A helix that mixes greasy and charged side chains poses a double problem for a binder: it must cover the nonpolar surface without leaving a charge stripped of both water and a partner. Our site consists of such a helical surface and a neighboring stretch of strand and loop. It belongs to a TonB C-terminal domain-containing protein from Sphingobium phenoxybenzoativorans, and the binder is a nanobody. All structures and binding effects here are predicted by computer, and none is measured at the bench.

Target sequence: MRYQLALLATFAIPSFACAQTLPPMPTSLESTERLTLPKAARTTAMSSLKGFAAIERGKCKTPVSVQNKLSTVSVPMFVLVSGTGNVSKIVPLNTDCPGLDTVAATEQLRMMKGNTPVPADGQPHWYWTTLDFSVEFQG

Starting nanobody: QVQLQESGGGLVQAGGSLRLSCAASGSIDGFSFVTWYRQAPGKQREWVATMFGSGRLFYASSVEGRFTLSRDNAKNTVYLQMNSLKPEDTAVYYCNLDLGGENYWGQGTQVTVSS

Modelled complex:
Amino acid sequence: MRYQLALLATFAIPSFACAQTLPPMPTSLESTERLTLPKAARTTAMSSLKGFAAIERGKCKTPVSVQNKLSTVSVPMFVLVSGTGNVSKIVPLNTDCPGLDTVAATEQLRMMKGNTPVPADGQPHWYWTTLDFSVEFQG
Amino acid sequence: QVQLQESGGGLVQAGGSLRLSCAASGSIDGFSFVTWYRQAPGKQREWVATMFGSGRLFYASSVEGRFTLSRDNAKNTVYLQMNSLKPEDTAVYYCNLDLGGENYWGQGTQVTVSS
Repeated sequence: MRYQLALLATFAIPSFACAQTLPPMPTSLESTERLTLPKAARTTAMSSLKGFAAIERGKCKTPVSVQNKLSTVSVPMFVLVSGTGNVSKIVPLNTDCPGLDTVAATEQLRMMKGNTPVPADGQPHWYWTTLDFSVEFQG
Repeated sequence: QVQLQESGGGLVQAGGSLRLSCAASGSIDGFSFVTWYRQAPGKQREWVATMFGSGRLFYASSVEGRFTLSRDNAKNTVYLQMNSLKPEDTAVYYCNLDLGGENYWGQGTQVTVSS
């Protein structure tokens, strides 16, 4: 009988509060969970060419590392995943080169198609990751 | 919508030269890159050379010093000059154009280098 009276107080809550409120974007990588894909994936050779072309076209000063004749550029990003395991948002963190950031977001979305983790608590969750674009240029 | 056509392949003896052409059906102004690949029978496709829209040129180590990229803007064509050809250069050569974020491929041109 007590629970029937508590029913009136319990139903004042909006039904879709979680769907209307997304967690704020993280402010640091160290406070954010690393993204782990269900199946390992890598950037394609084509996406790497697109990334380096974007650096060239934008005349970007993005750092490029060279090791063993391999040129590599890395793009860190935040990724928001819905409680049901869908990509909601991708936020590249390299503001120095918008063209490269676009390539990185596009490639990350491709890698996560049918390959997105489902957050354990069923709530929207921010992750971080880094994409590496590599080409072997020998001169 | 751009179409690419490779040409200039053929049979050549070792030490010979060929010039491949990658001709576009329309303007290639503002292209991001043009890349040559090659594929020998039973092997994976191999990157050969890339021209970025900036004009920067890159070559695979196996062809560096022997192959040269150039372009003719008036003809919307990129060339691959292949000198000092070796039997291991035998392959179908493909051109890929990235223009406006879209990738266009030609049908390929056969290069055969006899010993």

Residues are numbered sequentially along each chain, not by an antibody scheme. Substitutions are always in the binder, and each mutant is compared with the parent sequence, the best design so far.

At the start, the binder's Phe33 in CDR1 lies against target Met46, Leu49, Lys50 and Ala53. In CDR2, its Phe52 and Phe58 touch target Phe137, while its Ser54 and Arg56 engage target Glu56. CDR3 meets target Lys50.

We begin with Ser54Gly and Arg56Tyr, a mutant predicted to bind much worse. In the parent, the serine donates a hydrogen bond to target Glu56 and the arginine forms a salt bridge with it. Glycine has no hydroxyl and tyrosine no positive charge, so the carboxylate probably loses its support. The mutant has no reliable pose to inspect.

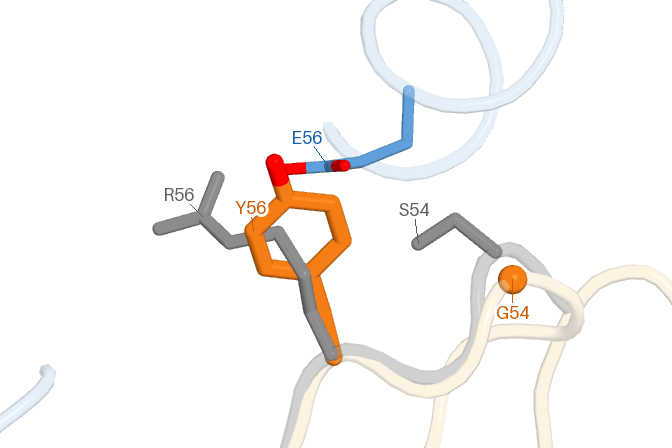
Ser54Gly and Arg56Tyr near target Glu56, laid onto the parent's pose, with old side chains gray, new ones orange and target residues blue. These views use one predicted model apiece and draw its polar contacts as dashes; only those that persist from model to model count as bonds in the text.

With Ser54Thr and Arg56Asn, predicted affinity falls steeply. No dependable complex emerges, although both new residues can form hydrogen bonds. Asparagine is short and neutral, and threonine's extra methyl may misalign its hydroxyl, so polarity alone seems insufficient beside target Glu56.

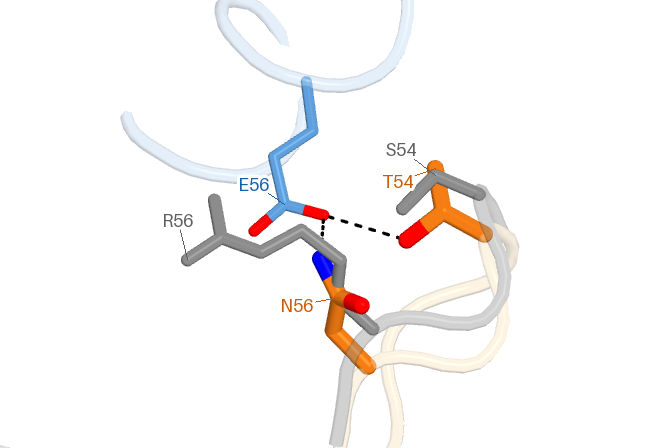
Ser54Thr and Arg56Asn beside target Glu56.

Pairing Thr50Ser in CDR2 with Asn103Asp in CDR3 is computed to be unfavorable. The parent's Thr50 grazes target Leu49, while its Asn103 rests on target Met46 and hydrogen-bonds to Lys50. Serine gives up a methyl near the leucine, and aspartate brings charge near the methionine. Either might matter, but the mutant's placement is too uncertain to say.

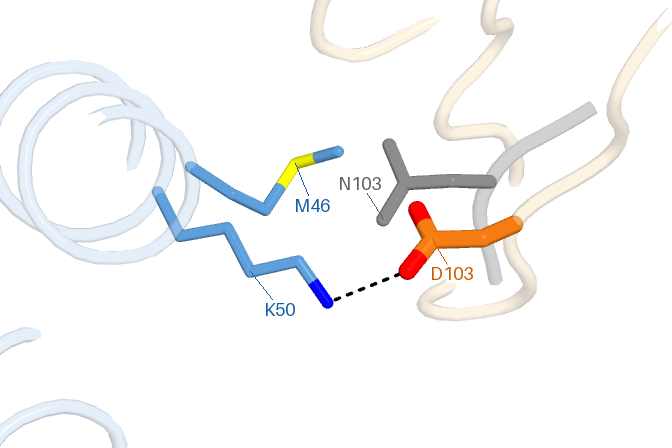
Asn103Asp with target Met46 and Lys50.

The Phe58Gln and Asp98Asn mutant is predicted to bind far worse. An amide replaces the ring that meets target Phe137, and CDR3 loses the charge behind its salt bridge to target Lys50. With no trustworthy pose, we cannot apportion the damage.

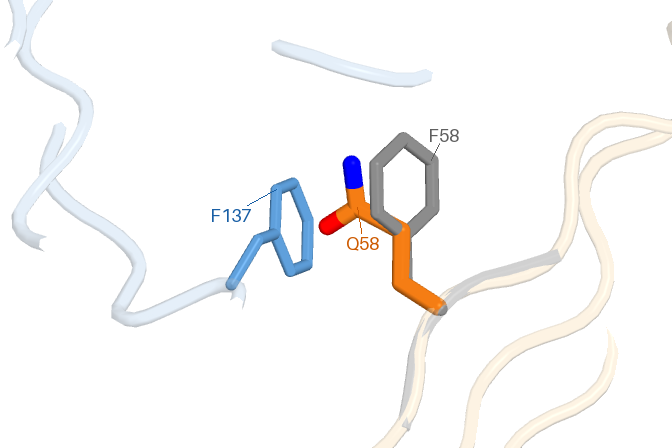
Phe58Gln near target Phe137, laid onto the parent's pose.

Next come Phe52Leu and Phe58Val, and predicted affinity rises. Leu52 keeps the old ring's contacts with target Phe52, Glu56 and Phe137, though not Ala53. Val58 still touches target Phe137 and also reaches Leu49 and Val135.

The whole binder shifts. Its Trp47 and Thr50 settle against target Leu49 as its Phe33 leaves that residue, and its Ser54 gains a backbone hydrogen bond to target Glu56. Binder Asp98 and Gly101 lose their bonds to target Lys50. Smaller hydrophobic side chains plausibly let CDR2 fit more snugly, outweighing those losses. This mutant becomes the parent sequence.

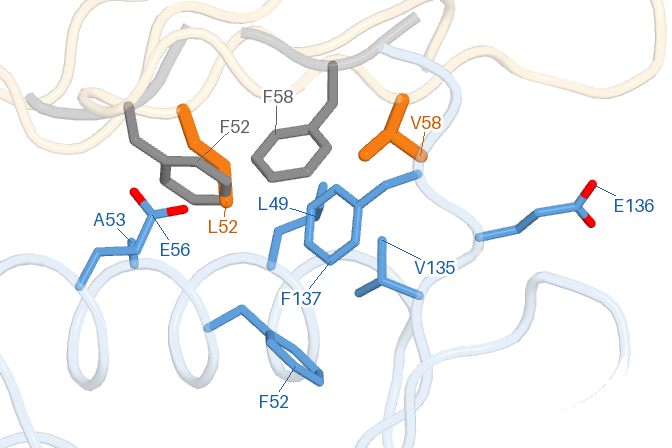
Phe52Leu and Phe58Val among target Leu49, Phe52, Ala53, Glu56, Val135 and Phe137.

Gly30Leu in CDR1, together with Leu57Lys in CDR2, is predicted to bind better. In the parent's model, Gly30 makes a backbone hydrogen bond to target Arg57, whereas Leu30 has no lasting contact. Binder position 57 already pairs backbone to backbone with target Gln138, and as lysine it also pairs with Gly139. The longer pairing may explain the gain, though it does not use the lysine's charge directly. Both substitutions are carried forward.

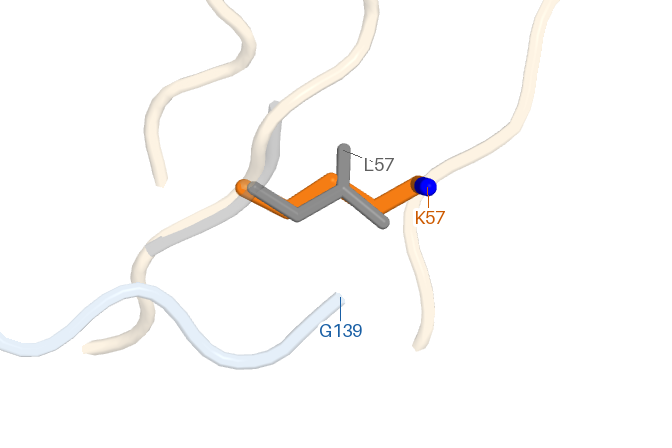
Leu57Lys next to target Gly139.

Combining Thr50Val with Asn103Asp is computed to be favorable. Valine has threonine's shape with a methyl in place of the hydroxyl, which should suit the continuing contact with target Leu49. Position 103 now has no steady contact as either residue, and binder Asp98 gains a backbone hydrogen bond to target Arg57. Asn103Asp also appeared in an unfavorable mutant, with another partner and before the shift, so its own effect is unresolved. Both substitutions join the parent sequence.

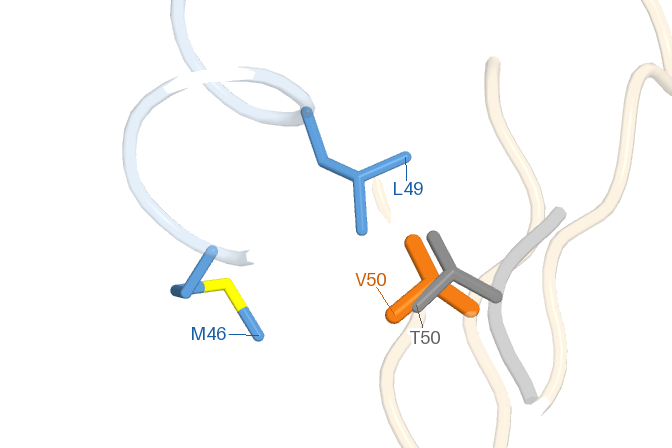
Thr50Val with target Met46 and Leu49.

Asp29Glu in CDR1 and Glu102Asp in CDR3 leave predicted affinity essentially unchanged. Both preserve charge, and neither position holds a steady target contact before or after. The parent sequence stays.

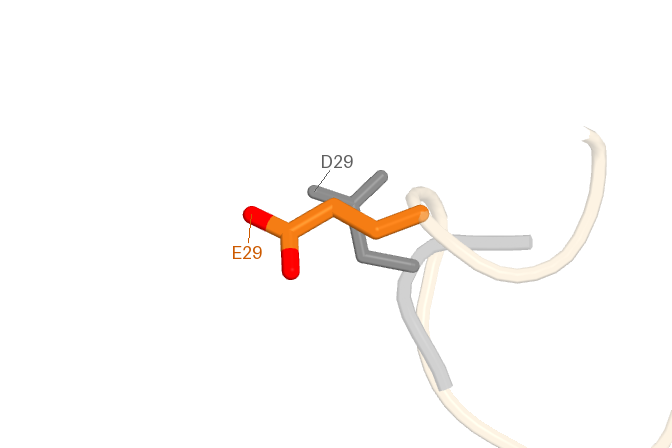
Asp29Glu, with no target residue close enough to draw.

Predicted affinity falls with Phe33Tyr and Leu99Asp. In the current parent, Phe33 covers target Met46, Leu49, Lys50 and Ala53; tyrosine keeps all but Met46. Its hydroxyl may be poorly suited to this largely nonpolar patch. In CDR3, Asp99 only brushes target Arg57, as the leucine did, so the new charge earns no salt bridge.

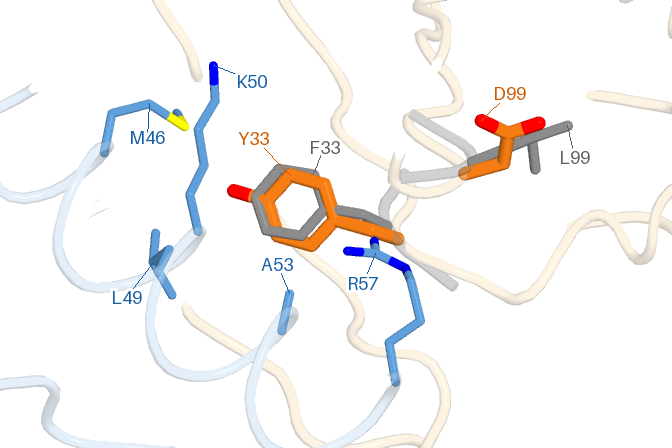
Phe33Tyr and Leu99Asp with target Met46, Leu49, Lys50, Ala53 and Arg57.

Val50Thr with Val58Leu is predicted to bind much worse. Both parent valines touch target Leu49, and Val58 also meets target Phe137. The mutant, which cannot be placed with confidence, returns a hydroxyl to this greasy patch and adds a longer side chain that may crowd it.

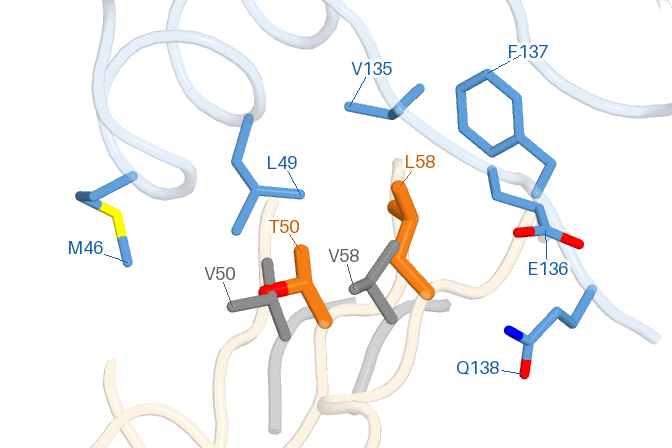
Val50Thr and Val58Leu near target Met46, Leu49 and Val135 through Gln138.

For Leu52Phe with Val58Leu, the computed effect is strongly unfavorable. The new phenylalanine touches the same residues as Leu52, namely target Phe52, Ala53, Glu56 and Phe137. Leu58 keeps target Phe137 but trades Leu49 for Gln138. Binder Arg56 loses its salt bridge to target Glu56, and binder Lys57 loses its backbone pairing. New contacts, from binder Tyr37 to target Met46 and a salt bridge from binder Asp103 to target Lys50, apparently cannot compensate.

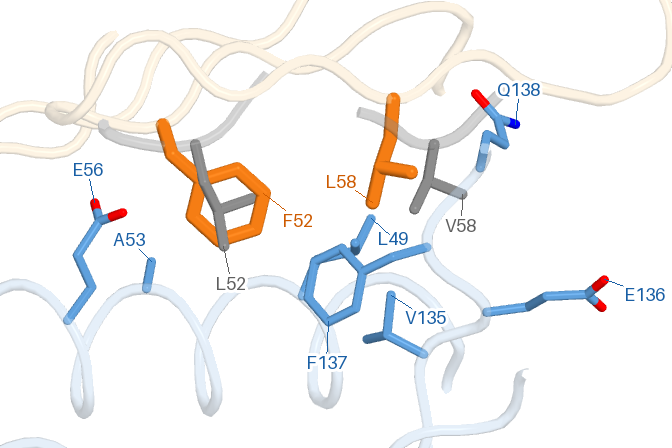
Leu52Phe and Val58Leu among target Leu49, Ala53, Glu56 and Val135 through Gln138.

Gly53Arg in CDR2 and Asp98Asn together lower predicted affinity sharply. Like the glycine, Arg53 only skims target Glu56, so an opposite charge nearby is no guarantee of a salt bridge. Asn98 lacks the parent's backbone hydrogen bond to target Arg57, and binder Phe33 slips off target Leu49. These modest changes do not fully explain so large a drop.

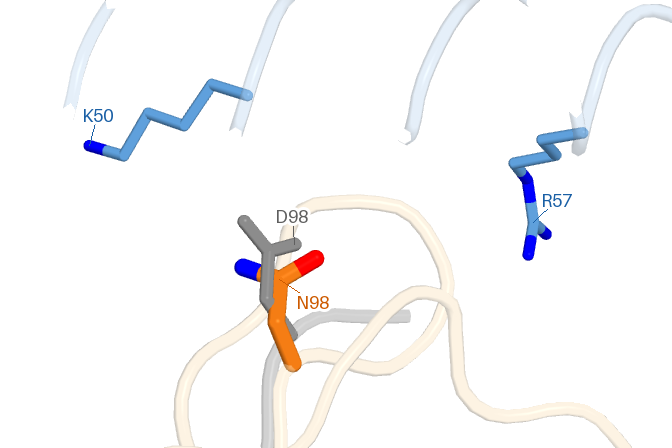
Asp98Asn with target Lys50 and Arg57.

The Leu52Met and Arg56Val mutant is predicted to bind worse. Of the leucine's partners, methionine retains only target Ala53. Valine supplies neither the arginine's salt bridge to target Glu56 nor its contact with Phe137. Binder Lys57 also loses its backbone pairing, and binder Tyr59 stops resting against target Gln138, suggesting that these CDR2 contacts support one another.

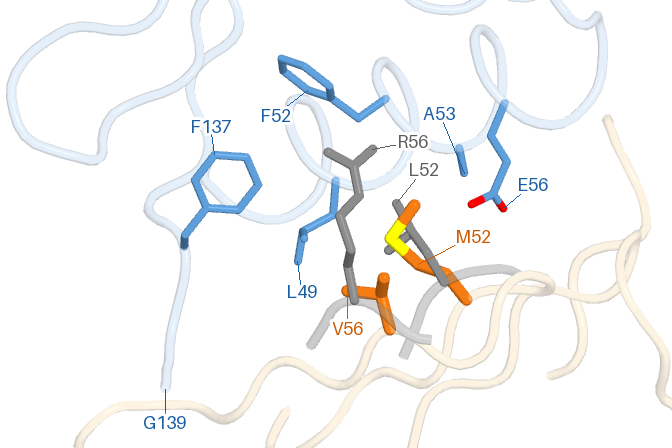
Leu52Met and Arg56Val with target Leu49, Phe52, Ala53, Glu56, Phe137 and Gly139.

Introducing Phe33Arg and Tyr59His brings a large fall in predicted affinity, with no credible pose. Arginine would put a positive charge on the patch Phe33 covers, close to target Lys50. Histidine offers a smaller, more polar ring where Tyr59 lies against target Gln138 and makes a backbone hydrogen bond to it. Both could contribute.

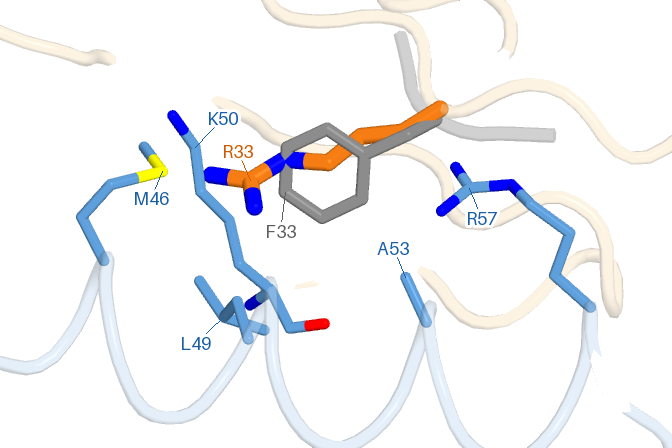
Phe33Arg near target Met46, Leu49, Lys50, Ala53 and Arg57, laid onto the parent's pose.

Phe33Asp with Leu52Tyr is computed to be highly unfavorable, and the model finds no convincing complex. Aspartate cannot cover the helix as the ring does, and tyrosine brings a hydroxyl toward target Phe52 and Phe137. Mutants with either charge at binder position 33 fare poorly, hinting that nonpolar coverage is what counts there.

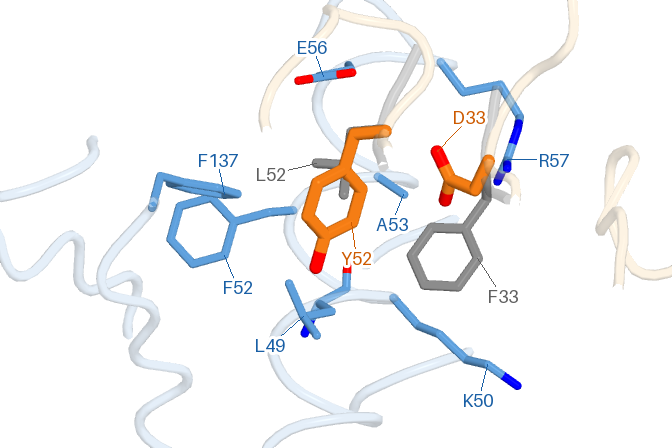
Phe33Asp and Leu52Tyr near target Leu49, Lys50, Phe52, Ala53, Glu56, Arg57 and Phe137, laid onto the parent's pose.

With Val34Thr in CDR1 and Leu52Phe, the mutant is predicted to bind about as well as the parent, which is retained. Position 34 has no steady contact either way. The phenylalanine keeps the leucine's partners and adds target Leu49. Since the ring is tolerated here, Val58Leu becomes the likelier cause of the earlier loss when it accompanied Leu52Phe.

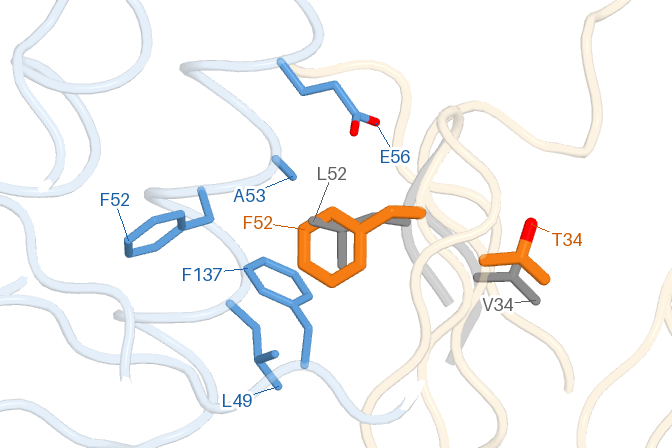
Val34Thr and Leu52Phe with target Leu49, Phe52, Ala53, Glu56 and Phe137.

Under Ser32Asp in CDR1 and Val58Leu, predicted affinity drops sharply. The parent's Ser32 hydrogen-bonds to target Arg57, and aspartate might seem a natural partner, but no reliable pose results. Every mutant carrying Leu58 does much worse. The starting pose accommodates phenylalanine there, so the inference is that the shifted pose depends on valine's compact shape between target Leu49 and Phe137.

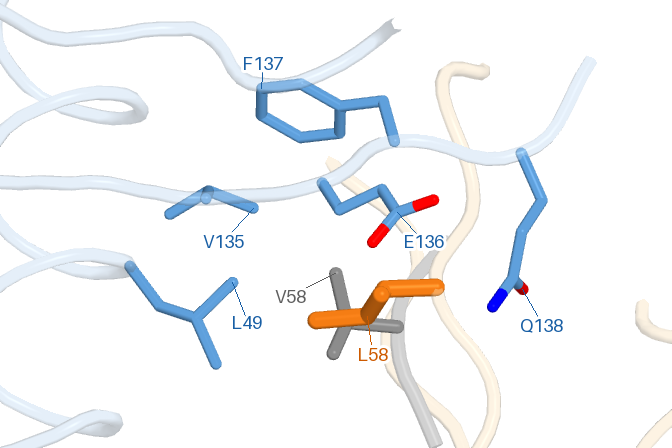
Val58Leu with target Leu49 and Val135 through Gln138.

The best design overall carries Gly30Leu, Thr50Val, Phe52Leu, Leu57Lys, Phe58Val and Asn103Asp. It is predicted to bind far better than the starting nanobody, with a confidently modelled interface.

Final nanobody: QVQLQESGGGLVQAGGSLRLSCAASGSIDLFSFVTWYRQAPGKQREWVAVMLGSGRKVYASSVEGRFTLSRDNAKNTVYLQMNSLKPEDTAVYYCNLDLGGEDYWGQGTQVTVSS

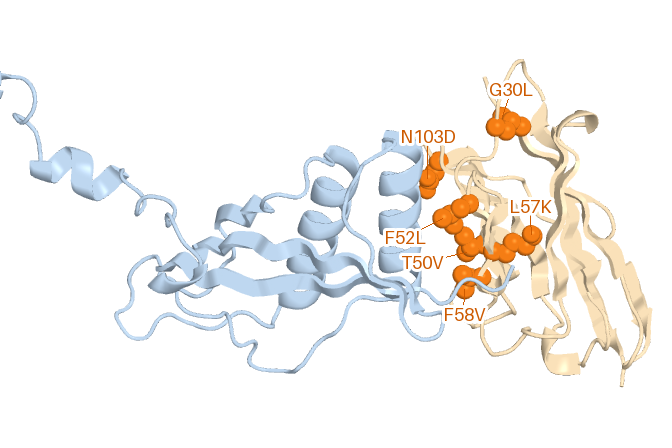
The whole final complex, with the target pale blue, the binder pale orange and side chains that differ from the start as orange spheres.

What does this target want? The predictions favor a well-fitted nonpolar core: phenylalanine at binder position 33 over target Met46, Leu49, Lys50 and Ala53, valine at 50 against target Leu49, and valine at 58 between target Leu49 and Phe137. Position 52 accepts leucine or phenylalanine, while the framework's Trp47 rests on target Ala45 and Met46.

Around that core, they favor keeping the binder's Ser54 and Arg56 for target Glu56, and its Ser32 and Asp98 for target Arg57. Binder Lys57 pairs through its backbone with target Gln138 and Gly139, and binder Tyr59 and Glu64 also hold Gln138. A salt bridge to target Lys50 appears dispensable.

The predictions argue against charge or an added hydroxyl at binder position 33, tyrosine or methionine at 52, leucine or glutamine at 58, and replacing Arg56 or Asp98 with neutral residues. Because the substitutions come in pairs, each of these preferences remains an inference, firmest where a pattern recurs across mutants.